The target was the pyrroloquinoline quinone biosynthesis peptide chaperone PqqD from Alphaproteobacteria.

Target sequence: MTAQAPIGSDSKPRLPRGVRLKYDETRGEWLLLAPERVIKLDSIAVEILKRCDGNAGFDAIVDDLVAQFSAERGRVETDVRALLGELAAKRMVDL

Starting nanobody (VHH), numbered sequentially along the chain: QVQLVESGGGSVQPGESLRLSCQASGREFKYLDMAWYRQAPGKQRELVARIDISGYTAYGDSAWGRFTISRDNTRNTVYLQMTSLNVEDTAVYYCNGEESKLFSKGGPADYWGRGTQVTVSS

Predicted starting complex, target first:
């Protein structure tokens, strides 16, 4: 597993200018669009990124996902950190 | 783990309608992106319709405008409403569920039903 970027409890993730989510109705897939690249996302990754609005803190995002998906909190926290860390390294999420 | 069981198949005449159901057993239905595929004899399996966990849909070319996929998370069921059926729709229809690796509890990522036969003939 790739090492995760550190994300503090006071972090407020957001999509940078020029980065957005788009559903491709033709192919039935979600895309994260940036000026120089496009990444296909699974549907849970989209749910994580929808909550990255620059206002919600990391723990708030995790808590909301745990509630919505009735998921084990430790797993949600790990997966959110991994996704946001990878996208931050690609400059597709601001932490 | 999840088991998928299709129902609602049968024989109909051209122009008629049919509704397929796929019941999921197990507790992970709300984490699954669901789909219907079909396979006619001598043909490759093809996508008919899919619906993701948030209700976003996509349709294969053969289903466009005639078929509707929907899901009911309280009944752990996905449906395929088929209208204006023609002989080319004759196939075994398979229910499919794909589990994201995110938030997963470690089961198989891909689940298939055994299929239900739809036959359209004069």
């Amino acid at each position: 597993m790739t090492a995760q970027a550190p994300i503090g409890s006071d972090s407020k993730p957001r999509l940078p200018r020029g980065v957005r989510l788009k559903y491709d109705e033709t192919r039935g897939e979600w895309l994260l669009l940036a000026p120089e690249r496009v990444i296909k996302l699974d549907s849970i990754a989209v749910e994580i990124l929808k909550r990255c609005d620059g206002n919600a803190g990391f723990d708030a995002i995790v808590d909301d996902l745990v509630a919505q998906f009735s998921a084990e909190r430790g797993r949600v926290e790990t997966d959110v950190r991994a996704l946001l860390g990878e996208l931050a390294a690609k400059r597709m999420v601001d932490l | 783990q999840v088991q998928l069981v299709e129902s609602g198949g049968g024989s109909v005449q051209p122009g008629e309608s049919l509704r397929l159901s796929c019941q999921a057993s197990g507790r992970e239905f709300k984490y699954l992106d669901m789909a219907w595929y079909r396979q006619a004899p001598g043909k490759q399996r093809e996508l008919v319709a899919r619906i993701d966990i948030s209700g976003y849909t996509a349709y294969g070319d053969s289903a466009w405008g005639r078929f509707t996929i929907s899901r009911d998370n309280t009944r752990n069921t996905v449906y395929l409403q088929m209208t204006s059926l023609n002989v080319e729709d004759t196939a075994v229809y398979y229910c499919n569920g794909e589990e994201s690796k995110l938030f997963s509890k470690g089961g198989p990522a891909d689940y298939w039903g055994r299929g239900t036969q739809v036959t359209v003939s004069s």

Nothing was measured at the bench, and all structures and effects on binding were computed predictions.

For the first variant, Asp52Leu + Ser100Trp + Ser104Glu, predicted binding was far lower than for the starting nanobody. Originally, binder Asp52 in CDR2 hydrogen-bonded to target Trp30, while in CDR3 Ser100 bonded to target Asp42 and the Ser104 backbone to target Arg75. The variant could not be placed reliably on the target, so no single replacement could be blamed. The starting nanobody remained the parent sequence, meaning the best design so far.

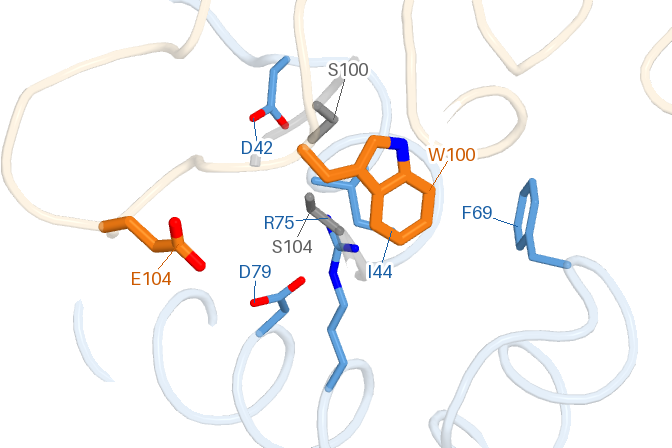
Ser100Trp and Ser104Glu near target Asp42, Ile44 and Arg75, with old side chains in gray, new ones in orange and target residues in blue. Only one of the repeated predictions is pictured each time, with dashes for its possible hydrogen bonds; only those that persist from model to model count as bonds in the text.

The predicted effect of Tyr31Leu on binding, judged against the parent sequence, was an improvement. In CDR1, Tyr31 had rested against target Phe69 and hydrogen-bonded to the backbone of Phe69 and Ser70. Leucine kept only the nonpolar contact, and binder Phe103 lost touch with target Phe69. Since contacts were only lost, they did not explain the gain, though a smaller side chain may have fitted more easily. Leu31 was carried forward.

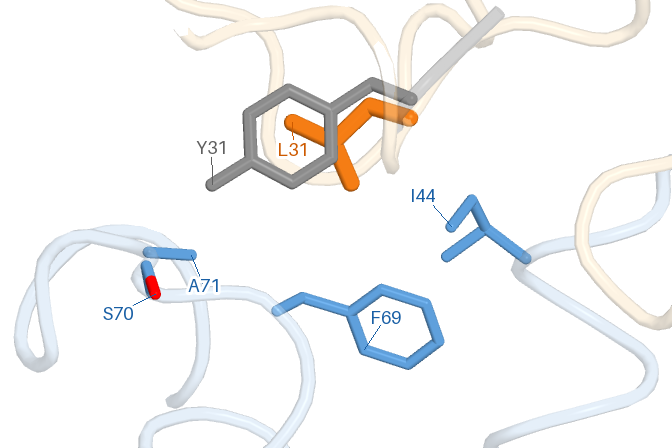
Tyr31Leu beside target Ile44, Phe69, Ser70 and Ala71.

The expected effect of Ile53Met + Tyr56Ala was much weaker binding. In CDR2, Met53 kept the isoleucine's contacts with target Ser43, Ile44 and Phe69 but not Glu47. Ala56 still met target Tyr23 and Trp30, with far less surface than a ring. Hydrogen bonds from binder Ser54 to target Glu47 and binder Ser100 to target Asp42 disappeared, suggesting that the pair disturbed the fit more widely. Both were dropped.

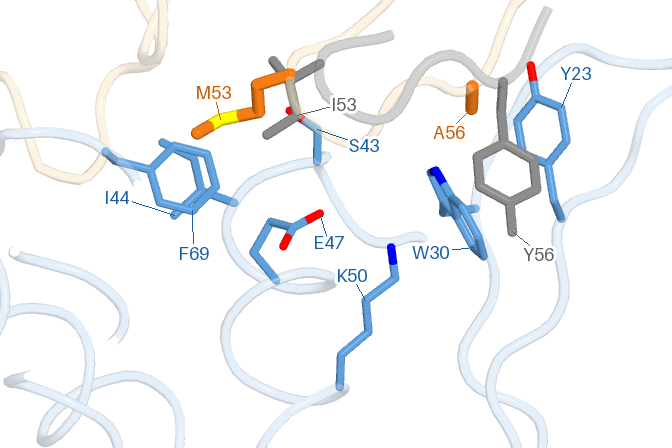
Ile53Met and Tyr56Ala with target Tyr23, Trp30, Ser43, Glu47 and Phe69.

Phe103Tyr sharply lowered predicted binding. Phe103 in CDR3 had filled a largely hydrophobic pocket formed by target Ile44, Ile48, Leu65, Val76, Asp79 and Val80, with its backbone bonded to Asp79. Tyrosine lay outside this pocket, touching and hydrogen-bonding to target Arg75 instead. Burying a hydroxyl without a partner is costly, which probably explained the displacement. Phe103 was retained.

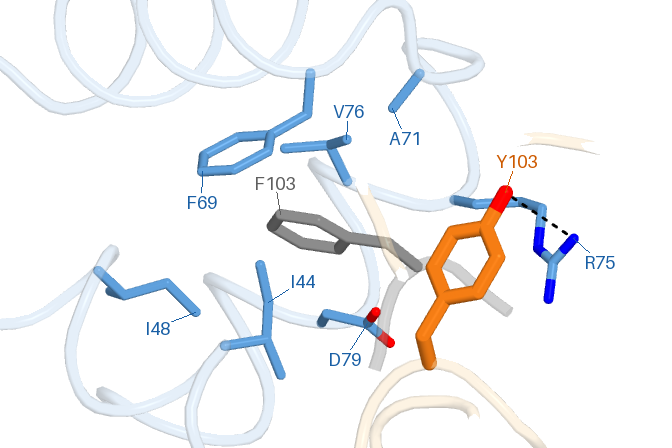
Phe103Tyr with target Ile44, Ile48, Arg75, Val76 and Asp79.

For Glu28Asn + Lys105Pro, modelled binding was higher. Glu28 in CDR1 had made no lasting contact, whereas Asn28 hydrogen-bonded to the backbone of target Phe69 and Ser70. Unlike a carboxylate, an amide can donate to backbone carbonyls. Binder position 105 only grazed target Arg75 before and after, although proline may have stiffened CDR3. Their contributions could not be separated, and both entered the parent sequence.

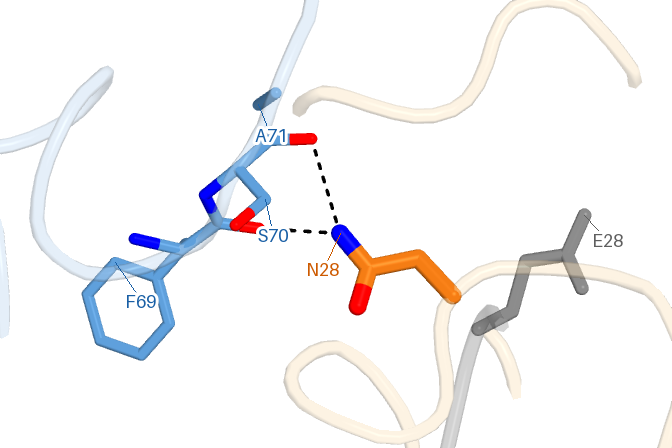
Glu28Asn beside target Phe69, Ser70 and Ala71.

Against this parent sequence, the computed effect of Phe103Lys was a large reduction in binding. Lysine abandoned the hydrophobic pocket for a salt bridge with target Glu86, and binder Asn28 and Ser100 lost their hydrogen bonds to the target. As with tyrosine, the pocket appeared to reject a polar group, and a new polar contact elsewhere did not compensate. The variant was discarded.

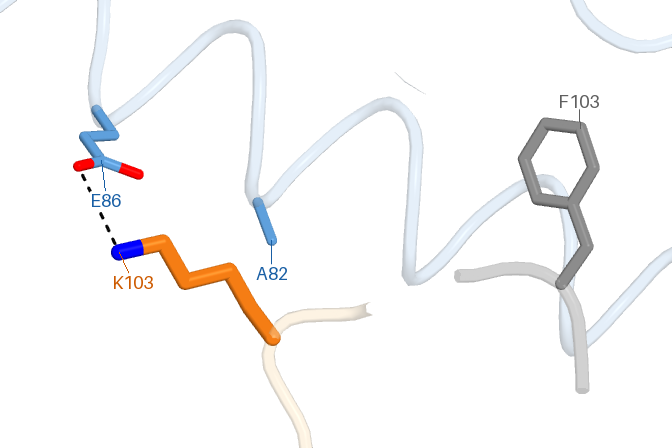
Phe103Lys near target Ala82 and Glu86, with the old binder superimposed on the new pose.

Glu98Ile was expected to make binding neither stronger nor weaker. Neither side chain at this CDR3 position made lasting contact with the target, which probably explained why exchanging a charge for a hydrophobic group mattered so little. The parent sequence kept Glu98.

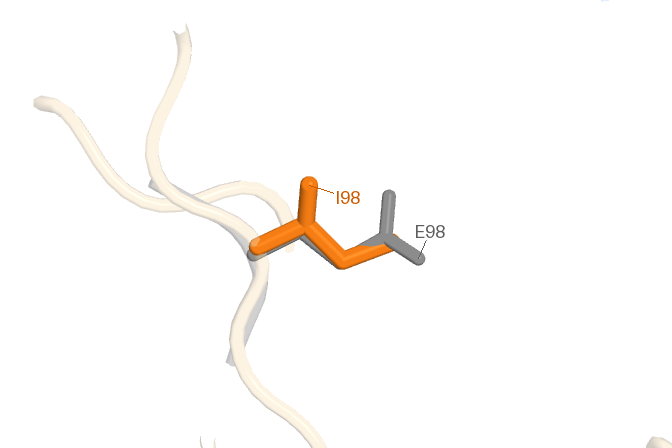
Glu98Ile, with no target residue near enough to be drawn.

Tyr56Asn + Ala109Gly + Asp110Asn kept predicted binding steady. Binder Tyr56 had lain against target Tyr23 and Trp30, and asparagine here reached only Tyr23. CDR3 positions 109 and 110 had no persistent target contact in either form. The aromatic ring at position 56 therefore seemed dispensable, but none of the replacements was adopted from this variant.

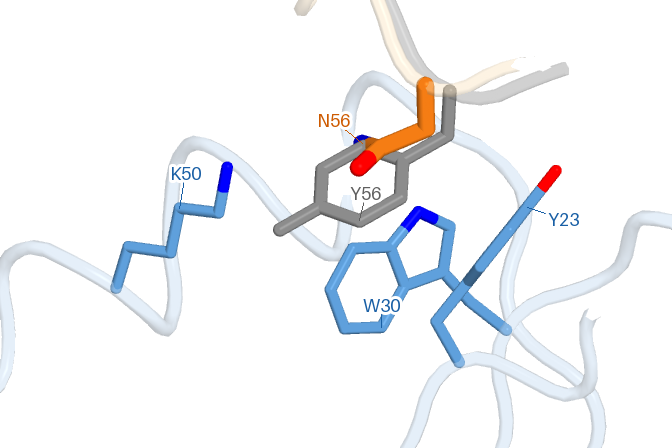
Tyr56Asn with target Tyr23, Trp30 and Lys50.

For Asn28Thr + Asp33Glu + Thr57Val, computed binding was lower. The shorter Thr28 lost the bonds to the backbone of target Phe69 and Ser70. Glu33 in CDR1 still bonded to target Ser43, and Val57 in CDR2 kept the main-chain bond to target Tyr23. The loss at position 28 was the most visible explanation, although the other replacements could have contributed. The parent sequence was unchanged.

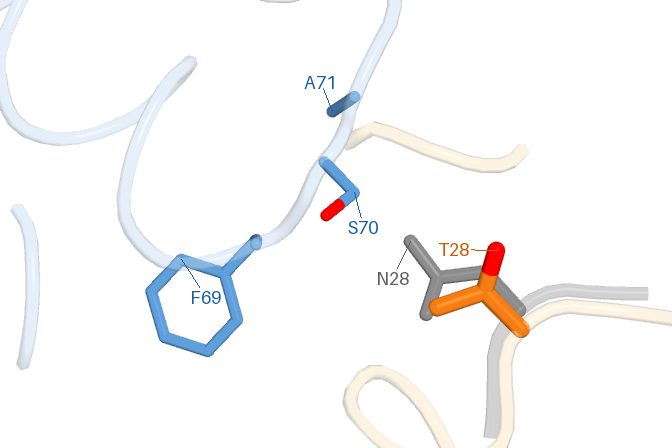
Asn28Thr beside target Phe69, Ser70 and Ala71.

The modelled effect of Tyr56Asn + Leu102Ala + Ala109Gly, relative to the parent sequence, was a large reduction in binding. Leu102 in CDR3 had covered target Ile44, Ala45 and Asp79, but alanine reached only Ile44. Nearby, binder Ser100 lost its hold on target Asp42 and Ile44, and binder Ser104 its bond to target Arg75. The other two replacements had been tolerated in an earlier combination, so lost bulk at position 102 was the probable cause. None was kept.

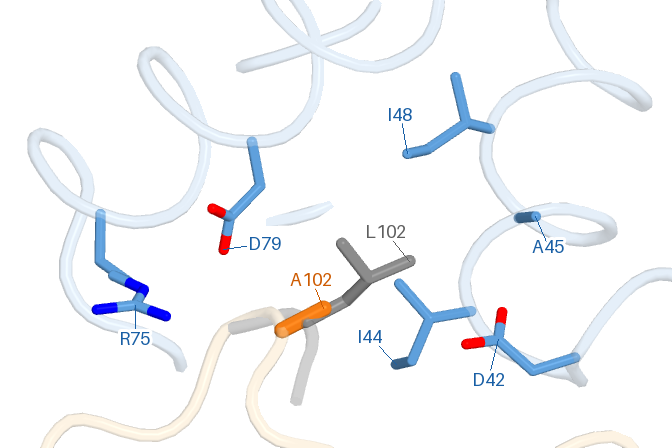
Leu102Ala with target Asp42, Ile44, Ala45 and Asp79.

With Asp52Val + Lys101Trp, binding was predicted to become much weaker. Val52 could not make the aspartate's hydrogen bond to target Trp30 and merely brushed the surface. In CDR3, Trp101 exchanged a backbone bond to target Arg75 for contacts with target Ile44, Arg75, Val76 and Asp79. Binder Asn28 and Ser54 meanwhile lost their hydrogen bonds, so the new packing may have come at the expense of the other loops. The pair was rejected.

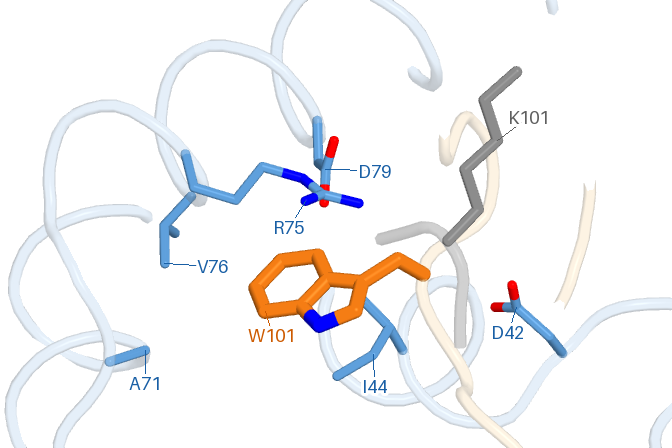
Lys101Trp with target Ile44, Arg75, Val76 and Asp79.

Leu102Tyr left modelled binding about level. Tyrosine preserved the leucine's contacts with target Ile44, Ala45 and Asp79 and added Asp42 and Leu83. Taken with the alanine variant, this suggested that the position needed a sizeable side chain and that leucine already supplied enough. Leu102 stayed.

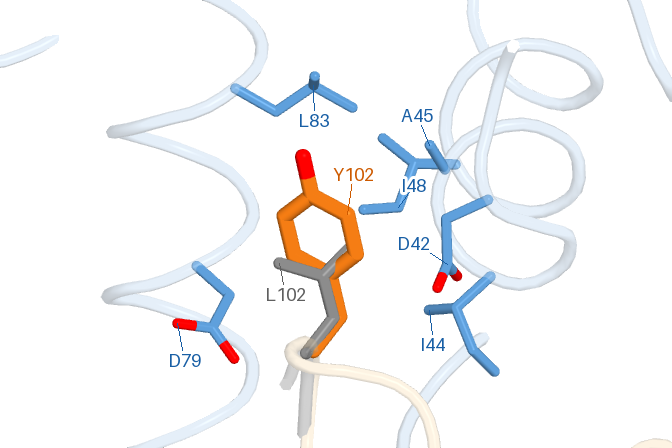
Leu102Tyr with target Asp42, Ile44, Ala45, Asp79 and Leu83.

For Leu32Phe + Asp52Gly + Tyr56Asn, predicted binding was higher. CDR1 position 32 had no lasting target contact before or after, Gly52 gave up the contacts with target Trp30 and Ser43, and Asn56 lay against target Tyr23 and Trp30 as tyrosine had. Elsewhere, binder Arg50 gained a bond to the backbone of target Arg27, and binder Lys101 and Leu102 engaged target Asp42, while binder Ile53 lost target Glu47. The loops may have settled into a better fit, though no replacement could be credited alone. All three joined the parent sequence.

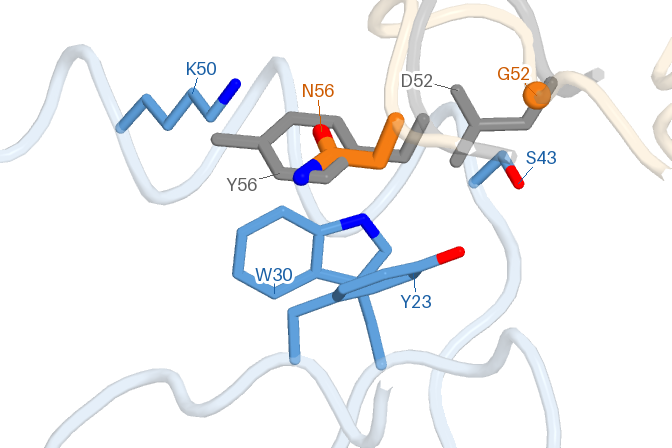
Tyr56Asn and Asp52Gly with target Tyr23, Trp30, Ser43 and Lys50.

Judged against the updated parent sequence, the computed effect of Ser104Gly on binding was neutral. This CDR3 residue bonded to target Arg75 through its backbone, and glycine did the same, so the serine hydroxyl seemed to add little. The replacement was not taken up.

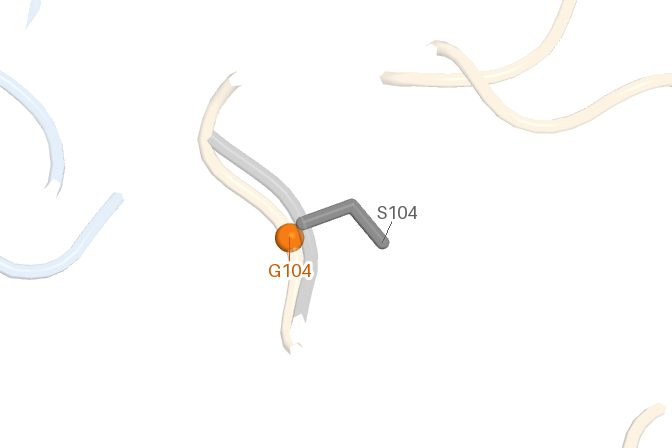
Ser104Gly, with no target residue close enough to appear.

The expected result of Asp33Glu + Lys101Gly was far weaker binding. Glu33 maintained the bond to target Ser43, but Gly101 lost the backbone bonds to target Asp42 and Arg75. Binder Asn28, Leu31 and Arg50 also lost contacts. Glycine may have made CDR3 too flexible, yet Asp33Glu had now appeared in two poorer variants, so its extra length was also suspect. Neither was carried forward.

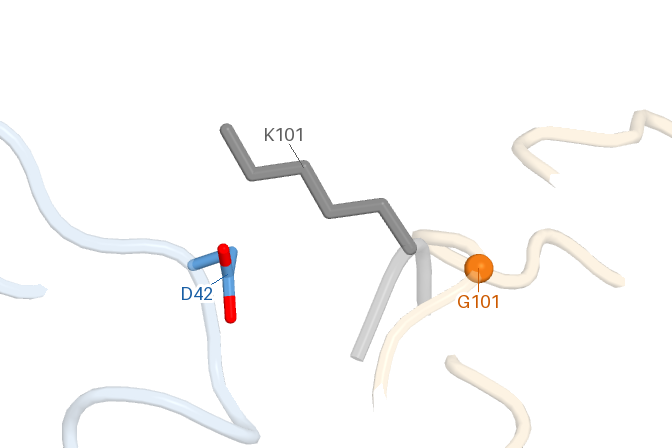
Lys101Gly beside target Asp42.

Lys30Arg + Ile53Leu held predicted binding steady. In CDR1, Arg30 stayed against target Phe69 and traded the lysine's hydrogen bond with target Ser70 for one to the backbone of target Gln68. Leu53 met target Ser43, Ile44 and Phe69 just as isoleucine had. These conservative replacements appeared to do the same jobs as the originals, and the parent sequence stood.

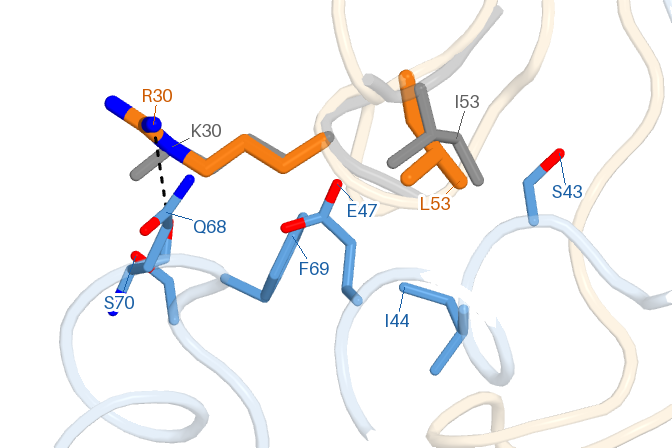
Ile53Leu and Lys30Arg with target Ser43, Ile44, Gln68, Phe69 and Ser70.

For Leu31Tyr + Pro105Lys, which restored two starting residues, modelled binding was far lower. Leu31 had by now been touching target Ile44 as well as Phe69. Tyrosine lost Ile44, reached target Ala71 and bonded to the Phe69 backbone, while binder position 105 still only skimmed target Arg75. Binder Asn28, Ser54 and Lys101 lost bonds to target Ser70, Glu47 and Asp42, respectively. This agreed with the earlier gain from Leu31, though removing the proline may also have mattered. Both reversions were dropped.

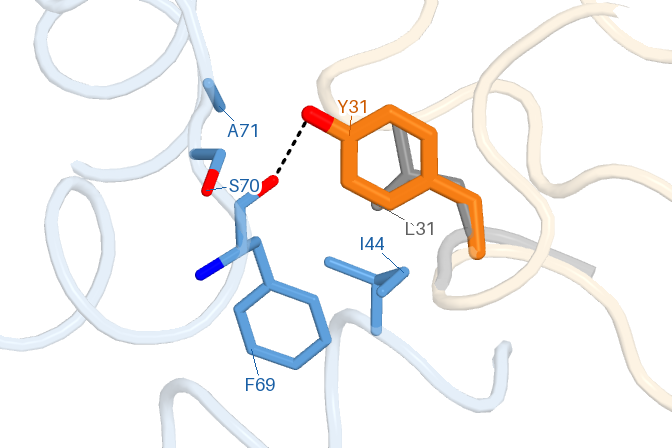
Leu31Tyr beside target Ile44, Phe69, Ser70 and Ala71.

The predicted effect of Ser100Met + Leu102Lys + Phe103Leu, compared with the parent sequence, was a steep reduction in binding. No dependable arrangement of the complex emerged, so the new contacts were unknown. The variant removed the hydroxyl that bonded to target Asp42, introduced a charge where leucine had covered target Ile44 and Ala45, and shrank the pocket-filling residue. Any of these might have hurt, and none was retained.

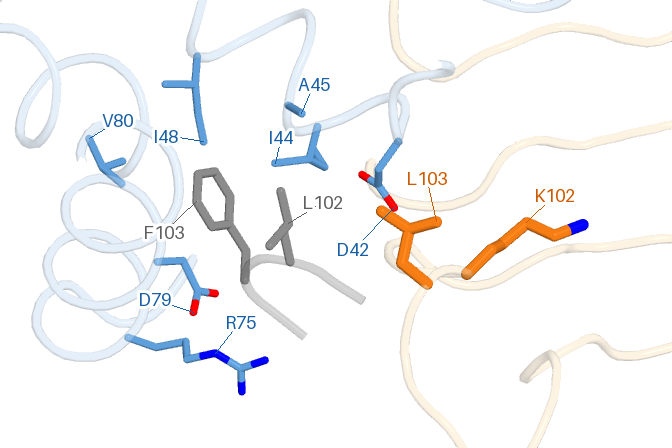
Phe103Leu and Leu102Lys near target Ile44, Ala45, Ile48, Asp79 and Val80, with the variant superimposed on the earlier design's pose.

With Ser54Asn, binding was expected to become neither stronger nor weaker. Asparagine kept this CDR2 position's hydrogen bond to target Glu47 and added bonds to target Trp30 and the backbone of target Ser43. The extra bonds may only have repaid the cost of stripping water from the amide. Ser54 was kept.

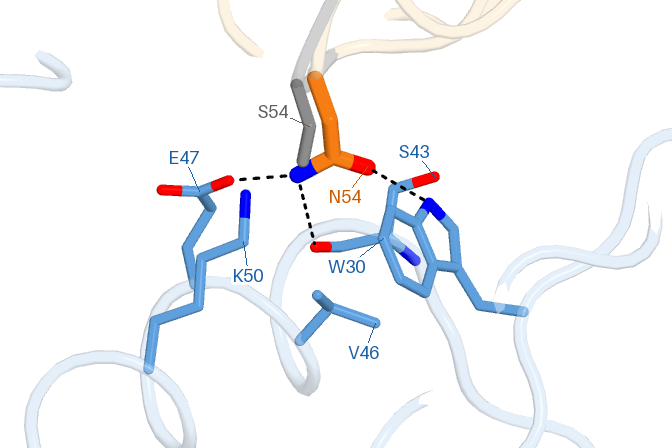
Ser54Asn with target Trp30, Ser43 and Glu47.

The best design overall carried Glu28Asn + Tyr31Leu + Leu32Phe + Asp52Gly + Tyr56Asn + Lys105Pro. Its predicted binding was far better than that of the starting nanobody, and its interface was modelled with confidence.

Final sequence: QVQLVESGGGSVQPGESLRLSCQASGRNFKLFDMAWYRQAPGKQRELVARIGISGNTAYGDSAWGRFTISRDNTRNTVYLQMTSLNVEDTAVYYCNGEESKLFSPGGPADYWGRGTQVTVSS

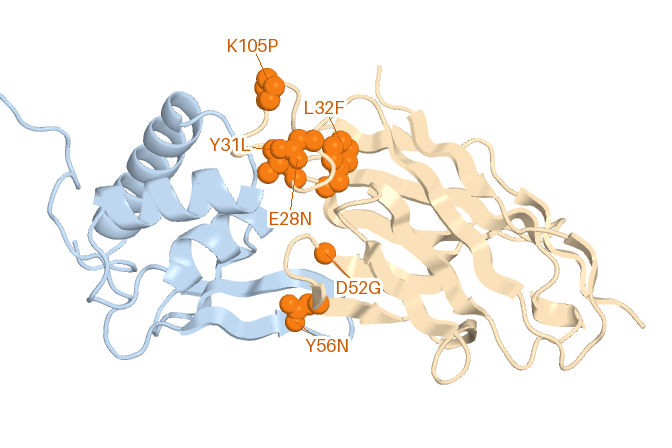
The whole final complex, with the target in pale blue, the binder in pale orange and side chains that differ from the start as orange spheres.

Above all, the predictions favored phenylalanine at binder position 103, buried among target Ile44, Ile48, Leu65, Phe69, Val76 and Val80, with a bulky neighbor such as leucine or tyrosine at 102. Around this anchor, binder Ser100 bonded to target Asp42, the Lys101 backbone to target Asp42 and Arg75, and the backbone at 104, whether serine or glycine, to target Arg75. Near target Phe69, they favored leucine over tyrosine at binder position 31, isoleucine or leucine at 53, and an asparagine at 28 that could reach the target backbone. The best design also kept short polar partners for target Ser43 and Glu47 in binder Asp33 and Ser54. Binder Phe32, Gly52, Asn56 and Pro105, like Asn28, were favored only as parts of combinations.

The clearest thing to avoid, according to the predictions, was a polar or charged group at binder position 103. Combinations that cut position 56 or 102 to alanine, put glycine or tryptophan at 101, placed leucine or valine at 52, or lengthened Asp33 also fared poorly. Extra contacts alone did not ensure better predicted binding, and the favored designs kept the hydrophobic pocket filled while all three loops stayed hydrogen-bonded to the target.